# Fitting a nanobody to a PTS EIIB domain

The site on this target, a PTS EIIB type-2 domain-containing protein from Bacilli, poses a mixed chemical problem. Its helices and a neighboring loop expose nonpolar side chains right beside amides and charged groups. A binder has to cover the greasy parts while leaving the polar ones either a partner or access to water.

Every structure and effect described here comes from computational prediction, not from measurement.

Target sequence: MNILTVCGMGSGSSLILKMNVDEILEAEGRDAEVEACDIGSVGAHSADLILATRDFKDPLEEYSVDKIFLGNVVDKVAIKKELDKYFEGKGN

Starting nanobody (VHH) sequence: EVQLVESGGGLVKPGGSLRLSCAASGFTFSDELMFWFRQAPGKEREFVSAINTRGRTAYADSVKGRFTISRDNAKNSLYLQMNSLRAEDTAVYYCVTQLFLDGEWGMYWGQGTLVTVSS

Computed backbone of the complex, before any changes:
Amino acid sequence: MNILTVCGMGSGSSLILKMNVDEILEAEGRDAEVEACDIGSVGAHSADLILATRDFKDPLEEYSVDKIFLGNVVDKVAIKKELDKYFEGKGN
Amino acid sequence: EVQLVESGGGLVKPGGSLRLSCAASGFTFSDELMFWFRQAPGKEREFVSAINTRGRTAYADSVKGRFTISRDNAKNSLYLQMNSLRAEDTAVYYCVTQLFLDGEWGMYWGQGTLVTVSS
Repeated sequence: MNILTVCGMGSGSSLILKMNVDEILEAEGRDAEVEACDIGSVGAHSADLILATRDFKDPLEEYSVDKIFLGNVVDKVAIKKELDKYFEGKGN
Repeated sequence: EVQLVESGGGLVKPGGSLRLSCAASGFTFSDELMFWFRQAPGKEREFVSAINTRGRTAYADSVKGRFTISRDNAKNSLYLQMNSLRAEDTAVYYCVTQLFLDGEWGMYWGQGTLVTVSS
């Protein structure tokens, strides 16, 4: 499974989000590849799931990939909650 | 009280190496993601590297292959080994963590250590 973390250009936020997602997946024993990118590079990647901040809802609408929108890239509790909900719906 | 104290900065010639250290206190170091950021004169702070609680790392493209982040949880210490230094690596380097305090998640920064790469 390929997960893409998407945030604003030049901010490093997508890498921060990637690190938090990696931590959660490792703690839960899940095998997924997580890659960080800026919004301008999304089309160059193949992904099963995109995690992004809410400001990217409209720019990402053109992609049919499953999406999770977050308010805070360092809120590990909120991120974990959304990931758990997603994987539960996908049969783990 | 959260404290992050960087050290190991200095003047080095291009192609040289430095090892930065960060002493952490006031939180459970082993439970938290740790980061290095840097700020060059007149520029925004930028991500350099990160390490999670299990040792997984990430690097900015500009430093990948030259810098190595590590941690020693027994010593509450974070490290950055910087090799093949270039003039563009000149910056104040910050030790950073994310913590849940006062009901919210936030980023907490040290005071920084200056690295100057110059002939």

Residues are numbered sequentially along each chain, not by an antibody scheme. Mutations are always in the binder, whose three variable loops are CDR1, CDR2 and CDR3. Each variant is built on and compared with the current lead, initially the starting design.

## 1. R56N

R56 in CDR2 lies against target D22 and E26 and forms a salt bridge with E26. What happens when a short, neutral asparagine replaces it?

Result: The mutation is predicted to be harmful, and the starting design stays. The variant cannot be placed reliably on the target, so its contacts are unknown. Asparagine may simply be too short to reach the acidic pair.

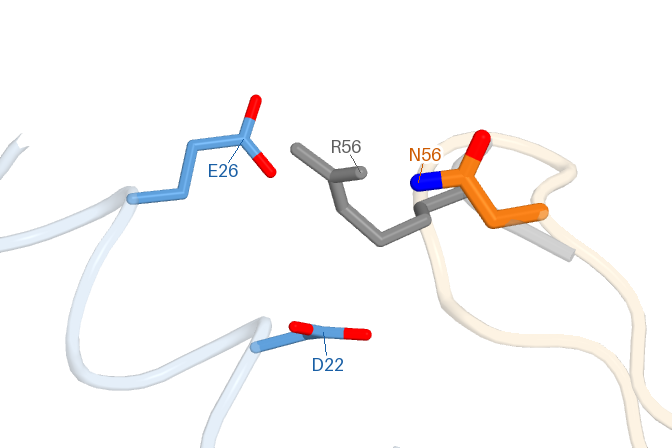
R56N beside target D22 and E26, with the old side chain gray, the new one orange and target residues blue. The close-ups each come from a single predicted structure, whose polar contacts are dashed; some don't hold up in repeat predictions, and the text doesn't count them.

## 2. G106L

G106 in CDR3 only grazes target V74. How does the design respond to a leucine here?

Result: This is a predicted gain, and the variant becomes the current lead. L106 still hardly meets V74, but binder W105 now reaches target V77, while binder R56 stops packing against target E26. The benefit may be indirect, since replacing a flexible glycine can steady a loop.

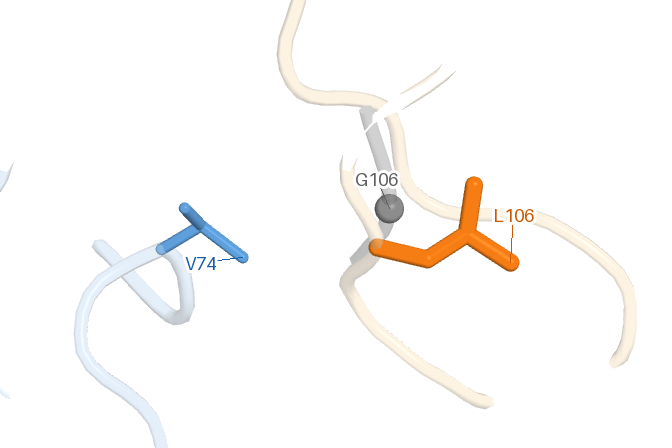
G106L near target V74.

## 3. T53N

T53 in CDR2 rests against target E23 and hydrogen-bonds to it. Can asparagine, another small polar residue, do the same job?

Result: A large loss is predicted, with no dependable binding geometry, so threonine stays. Asparagine can donate hydrogen bonds too, but its amide probably cannot sit where the threonine hydroxyl meets the carboxylate.

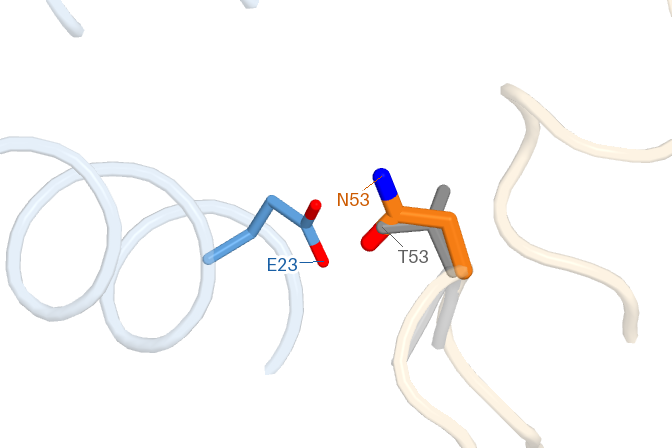
T53N near target E23, with the variant laid onto the earlier design's pose.

## 4. M107L

M107 in CDR3 makes a nonpolar contact with target V74. What does exchanging it for leucine do?

Result: Leucine is predicted to improve binding and is carried forward. It touches the same valine, so the contacts alone do not explain the gain. With fewer rotatable bonds than methionine, it may give up less freedom on settling into place.

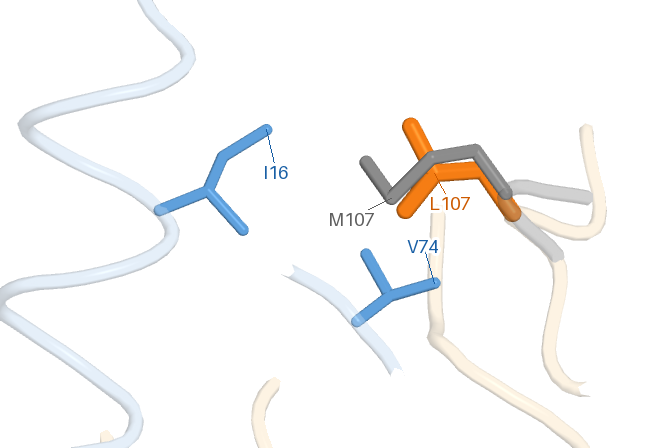
M107L with target I16 and V74.

## 5. Q98D

Q98 in CDR3 hydrogen-bonds to target N20 and leans on target V74. How does a shorter, acidic side chain fare?

Result: Aspartate is predicted to be very harmful and is dropped. No trustworthy pose emerges. It likely lacks the reach to serve both partners, and it trades a hydrogen-bond donor for a charge next to nonpolar surface.

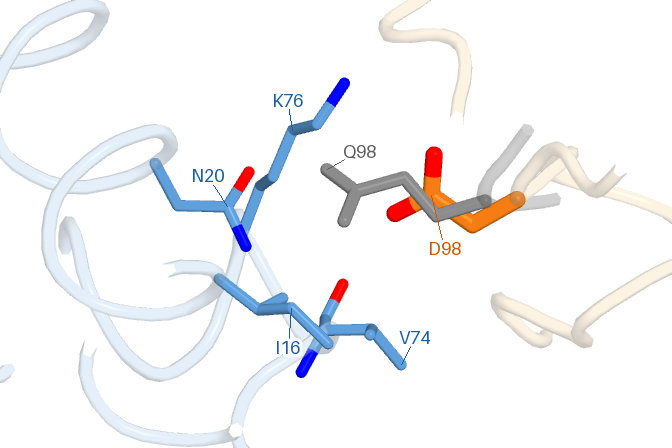
Q98D among target I16, N20, V74 and K76.

## 6. W105H

W105 in CDR3 spreads across target V74, D75, K76 and V77, with a hydrogen bond to D75 and a backbone hydrogen bond to target N72. Can histidine's ring stand in for the indole?

Result: Binding is predicted to be severely impaired, and the lead keeps tryptophan. The variant's placement is uncertain, but a smaller, more polar ring presumably cannot cover the same stretch of the target.

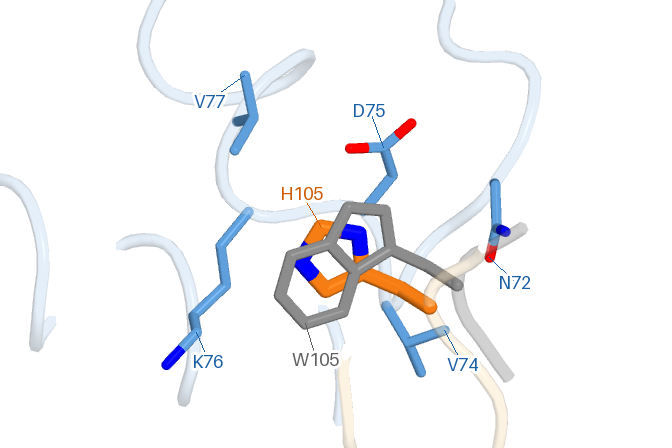
W105H with target N72, V74, D75, K76 and V77.

## 7. N52Y and T53Q

In CDR2, N52 hydrogen-bonds to target E23 and E26, while T53 holds E23 through both backbone and side chain. What follows from enlarging both, to tyrosine and glutamine?

Result: The pair brings a large predicted loss and is set aside. There is no reliable complex to inspect. Longer side chains may disrupt the close hydrogen bonding around E23, though neither mutation can be blamed alone.

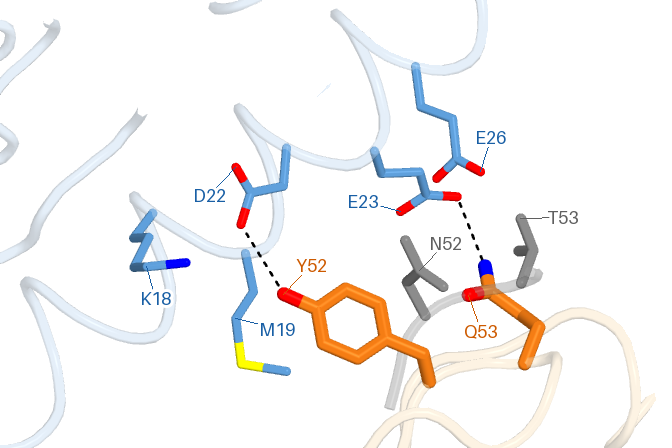
N52Y and T53Q facing target K18, M19, D22, E23 and E26.

## 8. L33I and L106V

L33 in CDR1 sits against target M19, N20 and E23, and L106 in CDR3 brushes target V74. What if both become beta-branched, forking right next to the backbone?

Result: Together the mutations are predicted to be helpful, and both enter the current lead. I33 and V106 keep their predecessors' partners. A subtly better fit or stiffer loops could be responsible, but the two contributions cannot be separated.

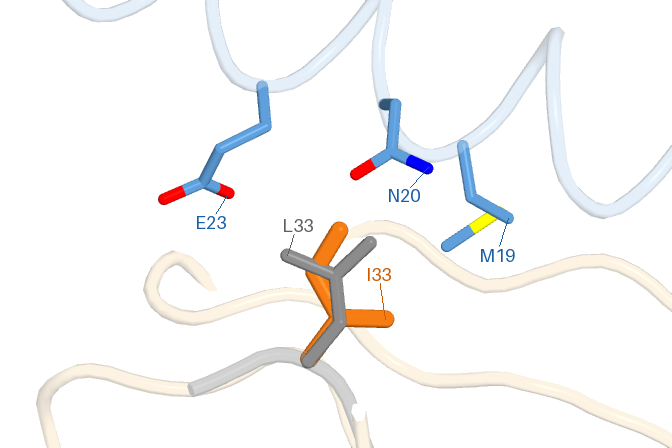
L33I against target M19, N20 and E23.

## 9. L107I

L107 in CDR3 rests on target V74. Does it matter if its isomer, isoleucine, takes over?

Result: The swap is predicted to be very harmful, so leucine remains. No credible pose is found. Since the two residues share size and nonpolar character, shape is the likely cause: leucine and methionine both lack the beta branch, which may crowd this position.

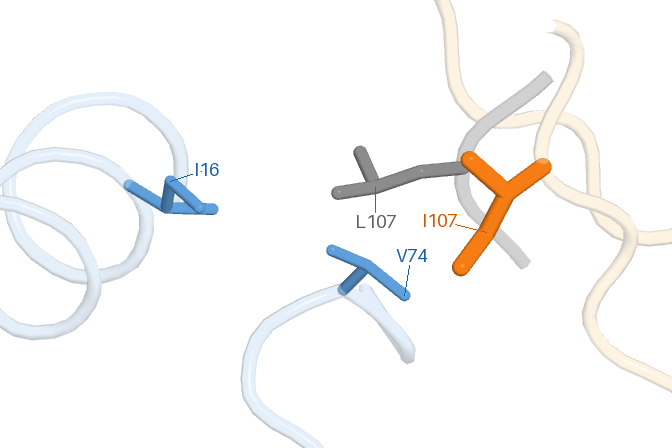
L107I near target I16 and V74, with the variant laid onto the earlier design's pose.

## 10. F35L

F35 in CDR1 presses against target I16. How does leucine compare with the aromatic ring?

Result: Leucine gives a predicted loss and is not kept. It still contacts I16, and binder A58 gains a contact with target M19. The broader phenyl ring probably covers I16 more fully.

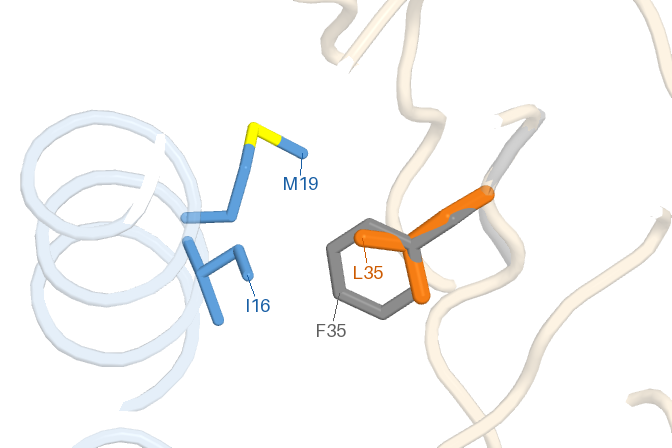
F35L beside target I16 and M19.

## 11. I33F

I33 in CDR1 nestles against target M19, N20 and E23. What does the larger phenylalanine do here?

Result: It is predicted to impair binding greatly, and isoleucine stays. F33 touches the same residues, and binder R54 gains a salt bridge to target E26. However, binder N52 loses its hydrogen bonds to E23 and E26, and binder T53 loses its backbone bond to E23. The ring may push neighboring CDR2 out of register.

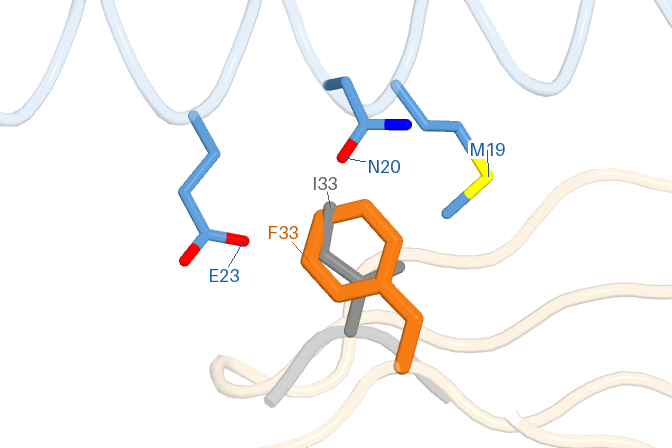
I33F with target M19, N20 and E23.

## 12. T53Y

T53 in CDR2 packs against target E23 and bonds to it through backbone and side chain. Can tyrosine, which also carries a hydroxyl, take its place?

Result: A loss is predicted, leaving the lead unchanged. Y53 still lies against E23 but no longer hydrogen-bonds to it, and binder N52 loses its bond to E23 as well. The ring seems to preserve some packing while holding its hydroxyl too far out.

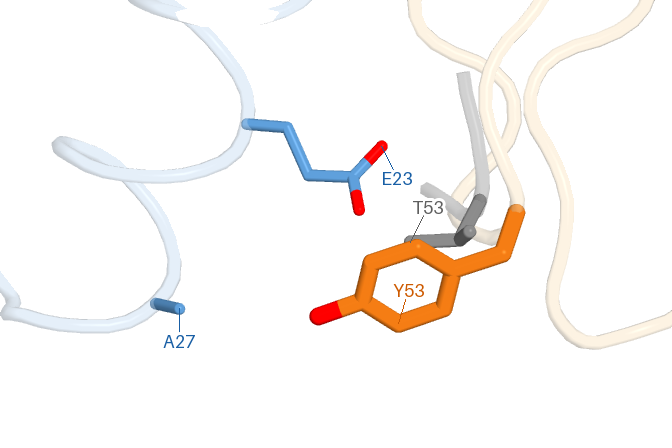
T53Y near target E23 and A27.

## 13. I33V and F35Y

In CDR1, I33 contacts target M19, N20 and E23, and F35 contacts target I16. What is the effect of trimming a carbon from the first and adding a hydroxyl to the second?

Result: The combination is predicted to be harmful, and neither mutation is retained. V33 reaches only M19, Y35 stays on I16, and binder N52 loses its hydrogen bond to E23. Valine may underfill its space, although the added hydroxyl could also carry a cost.

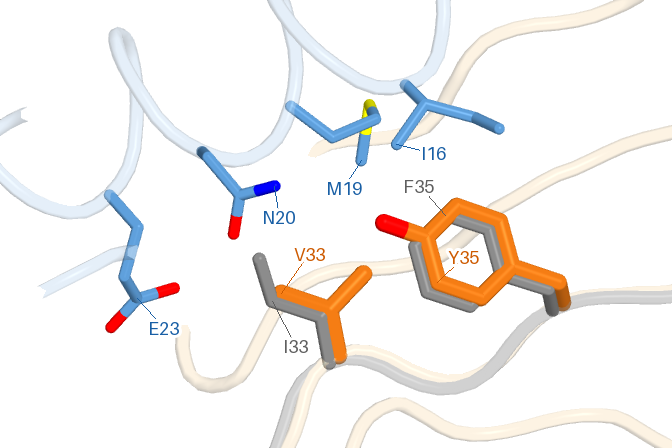
I33V and F35Y with target I16, M19, N20 and E23.

## 14. R56Q

R56 in CDR2 runs along target D22 and E26, pairing its charge with E26. How does a neutral glutamine perform?

Result: The mutation is predicted to be harmless but no real gain, so the lead keeps arginine. Q56 touches D22 without the salt bridge. Binder N52 trades its hydrogen bonds for packing on target M19 and E23, and binder A58 also meets M19. Set beside R56N, this suggests that length matters more than charge here, though the new packing may compensate.

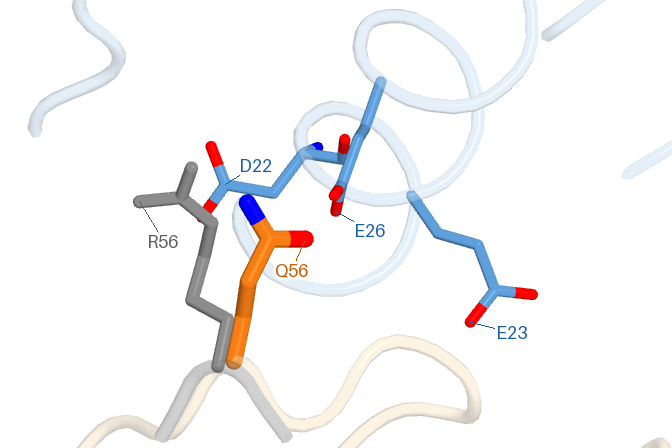
R56Q beside target D22, E23 and E26.

## 15. F100Y and L107E

In CDR3, F100 has no lasting contact with the target, while L107 covers target V74. What happens with tyrosine at the first position and glutamate at the second?

Result: The predicted loss is large, and the variant is discarded. Neither new residue holds a steady target contact, and the binder shifts. Its E32 loses the salt bridge to target K76, its I33 leaves target N20, and its F37 leaves target I16. Binder F47 instead meets I16 and bonds backbone to backbone with target G10, while binder N52 touches target M19. A charge beside V74 is the likelier culprit, but it is not tested alone.

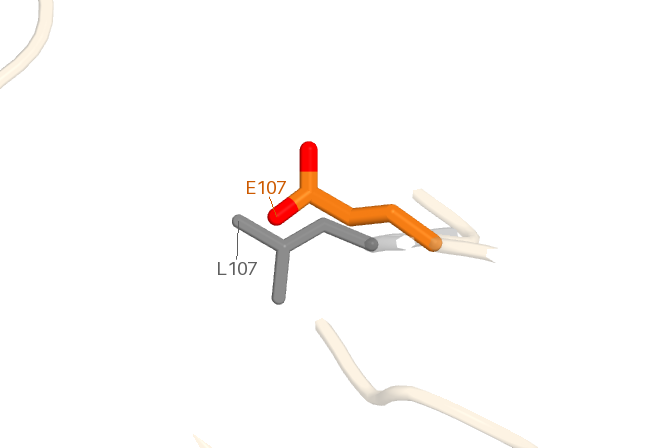
L107E with the old binder laid onto the new pose, and no target residue close enough to draw.

## 16. E32T and R54V

E32 in CDR1 forms a salt bridge with target K76, and R54 in CDR2 lies over target E26 and A27. What comes of making both smaller and uncharged?

Result: The pair is predicted to impair binding, so both charged residues stay. T32 has no stable target partner, and V54 reaches only E26. Binder N52 gives up its hydrogen bonds to target E23 and E26, instead packing on E23 and bonding to the backbone of target M19, a residue binder A58 now touches too. Either the lost ion pair or the rearranged CDR2 could account for the decline.

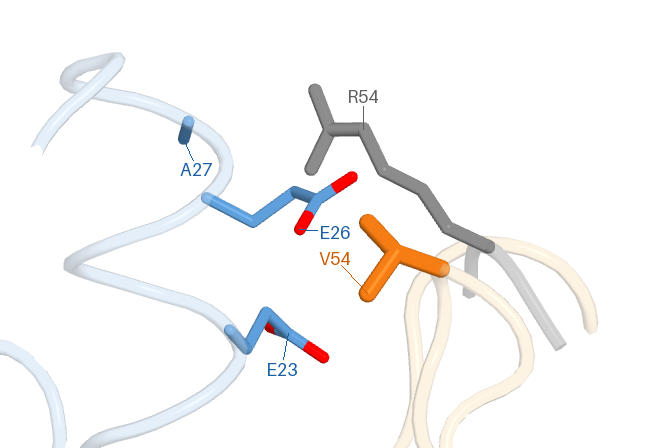
R54V near target E23, E26 and A27.

## 17. E32D and I51W

E32 in CDR1 pairs with target K76, while I51 in CDR2 only skims target M19. How do a shorter acid and a bulky tryptophan behave together?

Result: They bring a predicted loss and are not adopted. D32 keeps the salt bridge, and W51 still scarcely reaches M19. Binder N52 gains contact with M19 but loses its hydrogen bonds to target E23 and E26, and binder T53 loses its backbone bond to E23. Tryptophan may distort CDR2, though a cost from the shorter acid cannot be excluded.

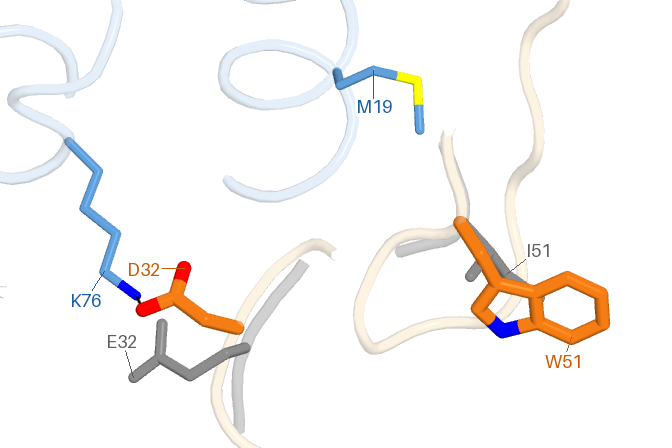
E32D and I51W with target M19 and K76.

## 18. F35R

F35 in CDR1 covers target I16. What does a long, positively charged arginine do in its place?

Result: Arginine is predicted to be very harmful, and phenylalanine stays. The variant settles into no convincing pose. A charge held against isoleucine would shed water without gaining a partner, which may explain why it fares worse than leucine.

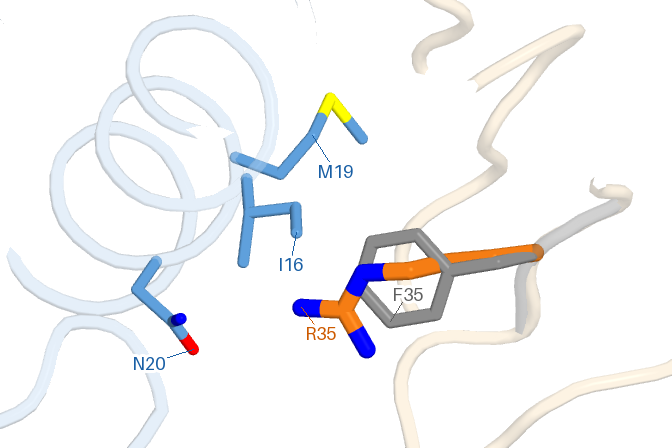
F35R near target I16, M19 and N20, with the variant laid onto the earlier design's pose.

## The best design

The best design is variant 8, which differs from the start by L33I, G106V and M107L. It shows a large predicted gain over the start, and its modelled interface is moderately confident.

Final sequence: EVQLVESGGGLVKPGGSLRLSCAASGFTFSDEIMFWFRQAPGKEREFVSAINTRGRTAYADSVKGRFTISRDNAKNSLYLQMNSLRAEDTAVYYCVTQLFLDGEWVLYWGQGTLVTVSS

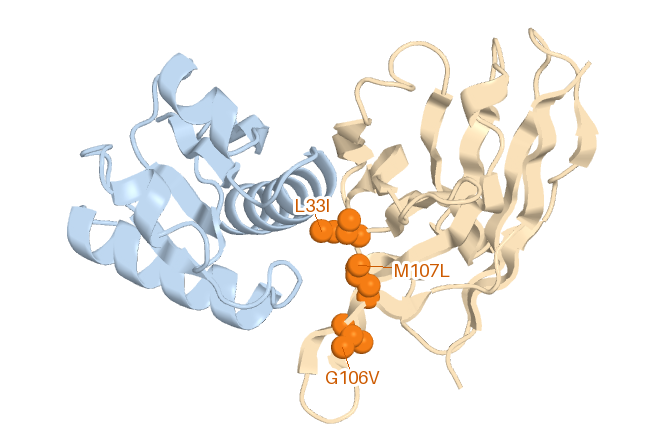
The whole final complex, with the target pale blue, the binder pale orange and side chains that differ from the start as orange spheres.

## What this target wants from a binder

The predictions favor closely fitted nonpolar cover: binder F35 on target I16, binder I33 across target M19, N20 and E23, binder L107 on target V74, and binder W105 along target V74 to V77. Binder F37, F47 and A50 extend this cover, but are not varied. Leucine or valine at binder position 106 may help by shaping CDR3.

For the polar groups, they favor compact hydrogen-bond donors, binder N52 and T53, at target E23 and E26, along with binder Q98 at target N20. An acid at binder position 32 pairs with target K76, though its contribution is never isolated. Binder position 56 accepts arginine or glutamine.

On the binder, the predictions disfavor an aromatic ring at 33, leucine or arginine at 35, beta branching and probably charge at 107, replacement of T53, and markedly shorter or smaller residues at 56, 98 and 105. Added bulk in or beside CDR2 also deserves caution, since it repeatedly accompanies the loss of modelled hydrogen bonds to target E23.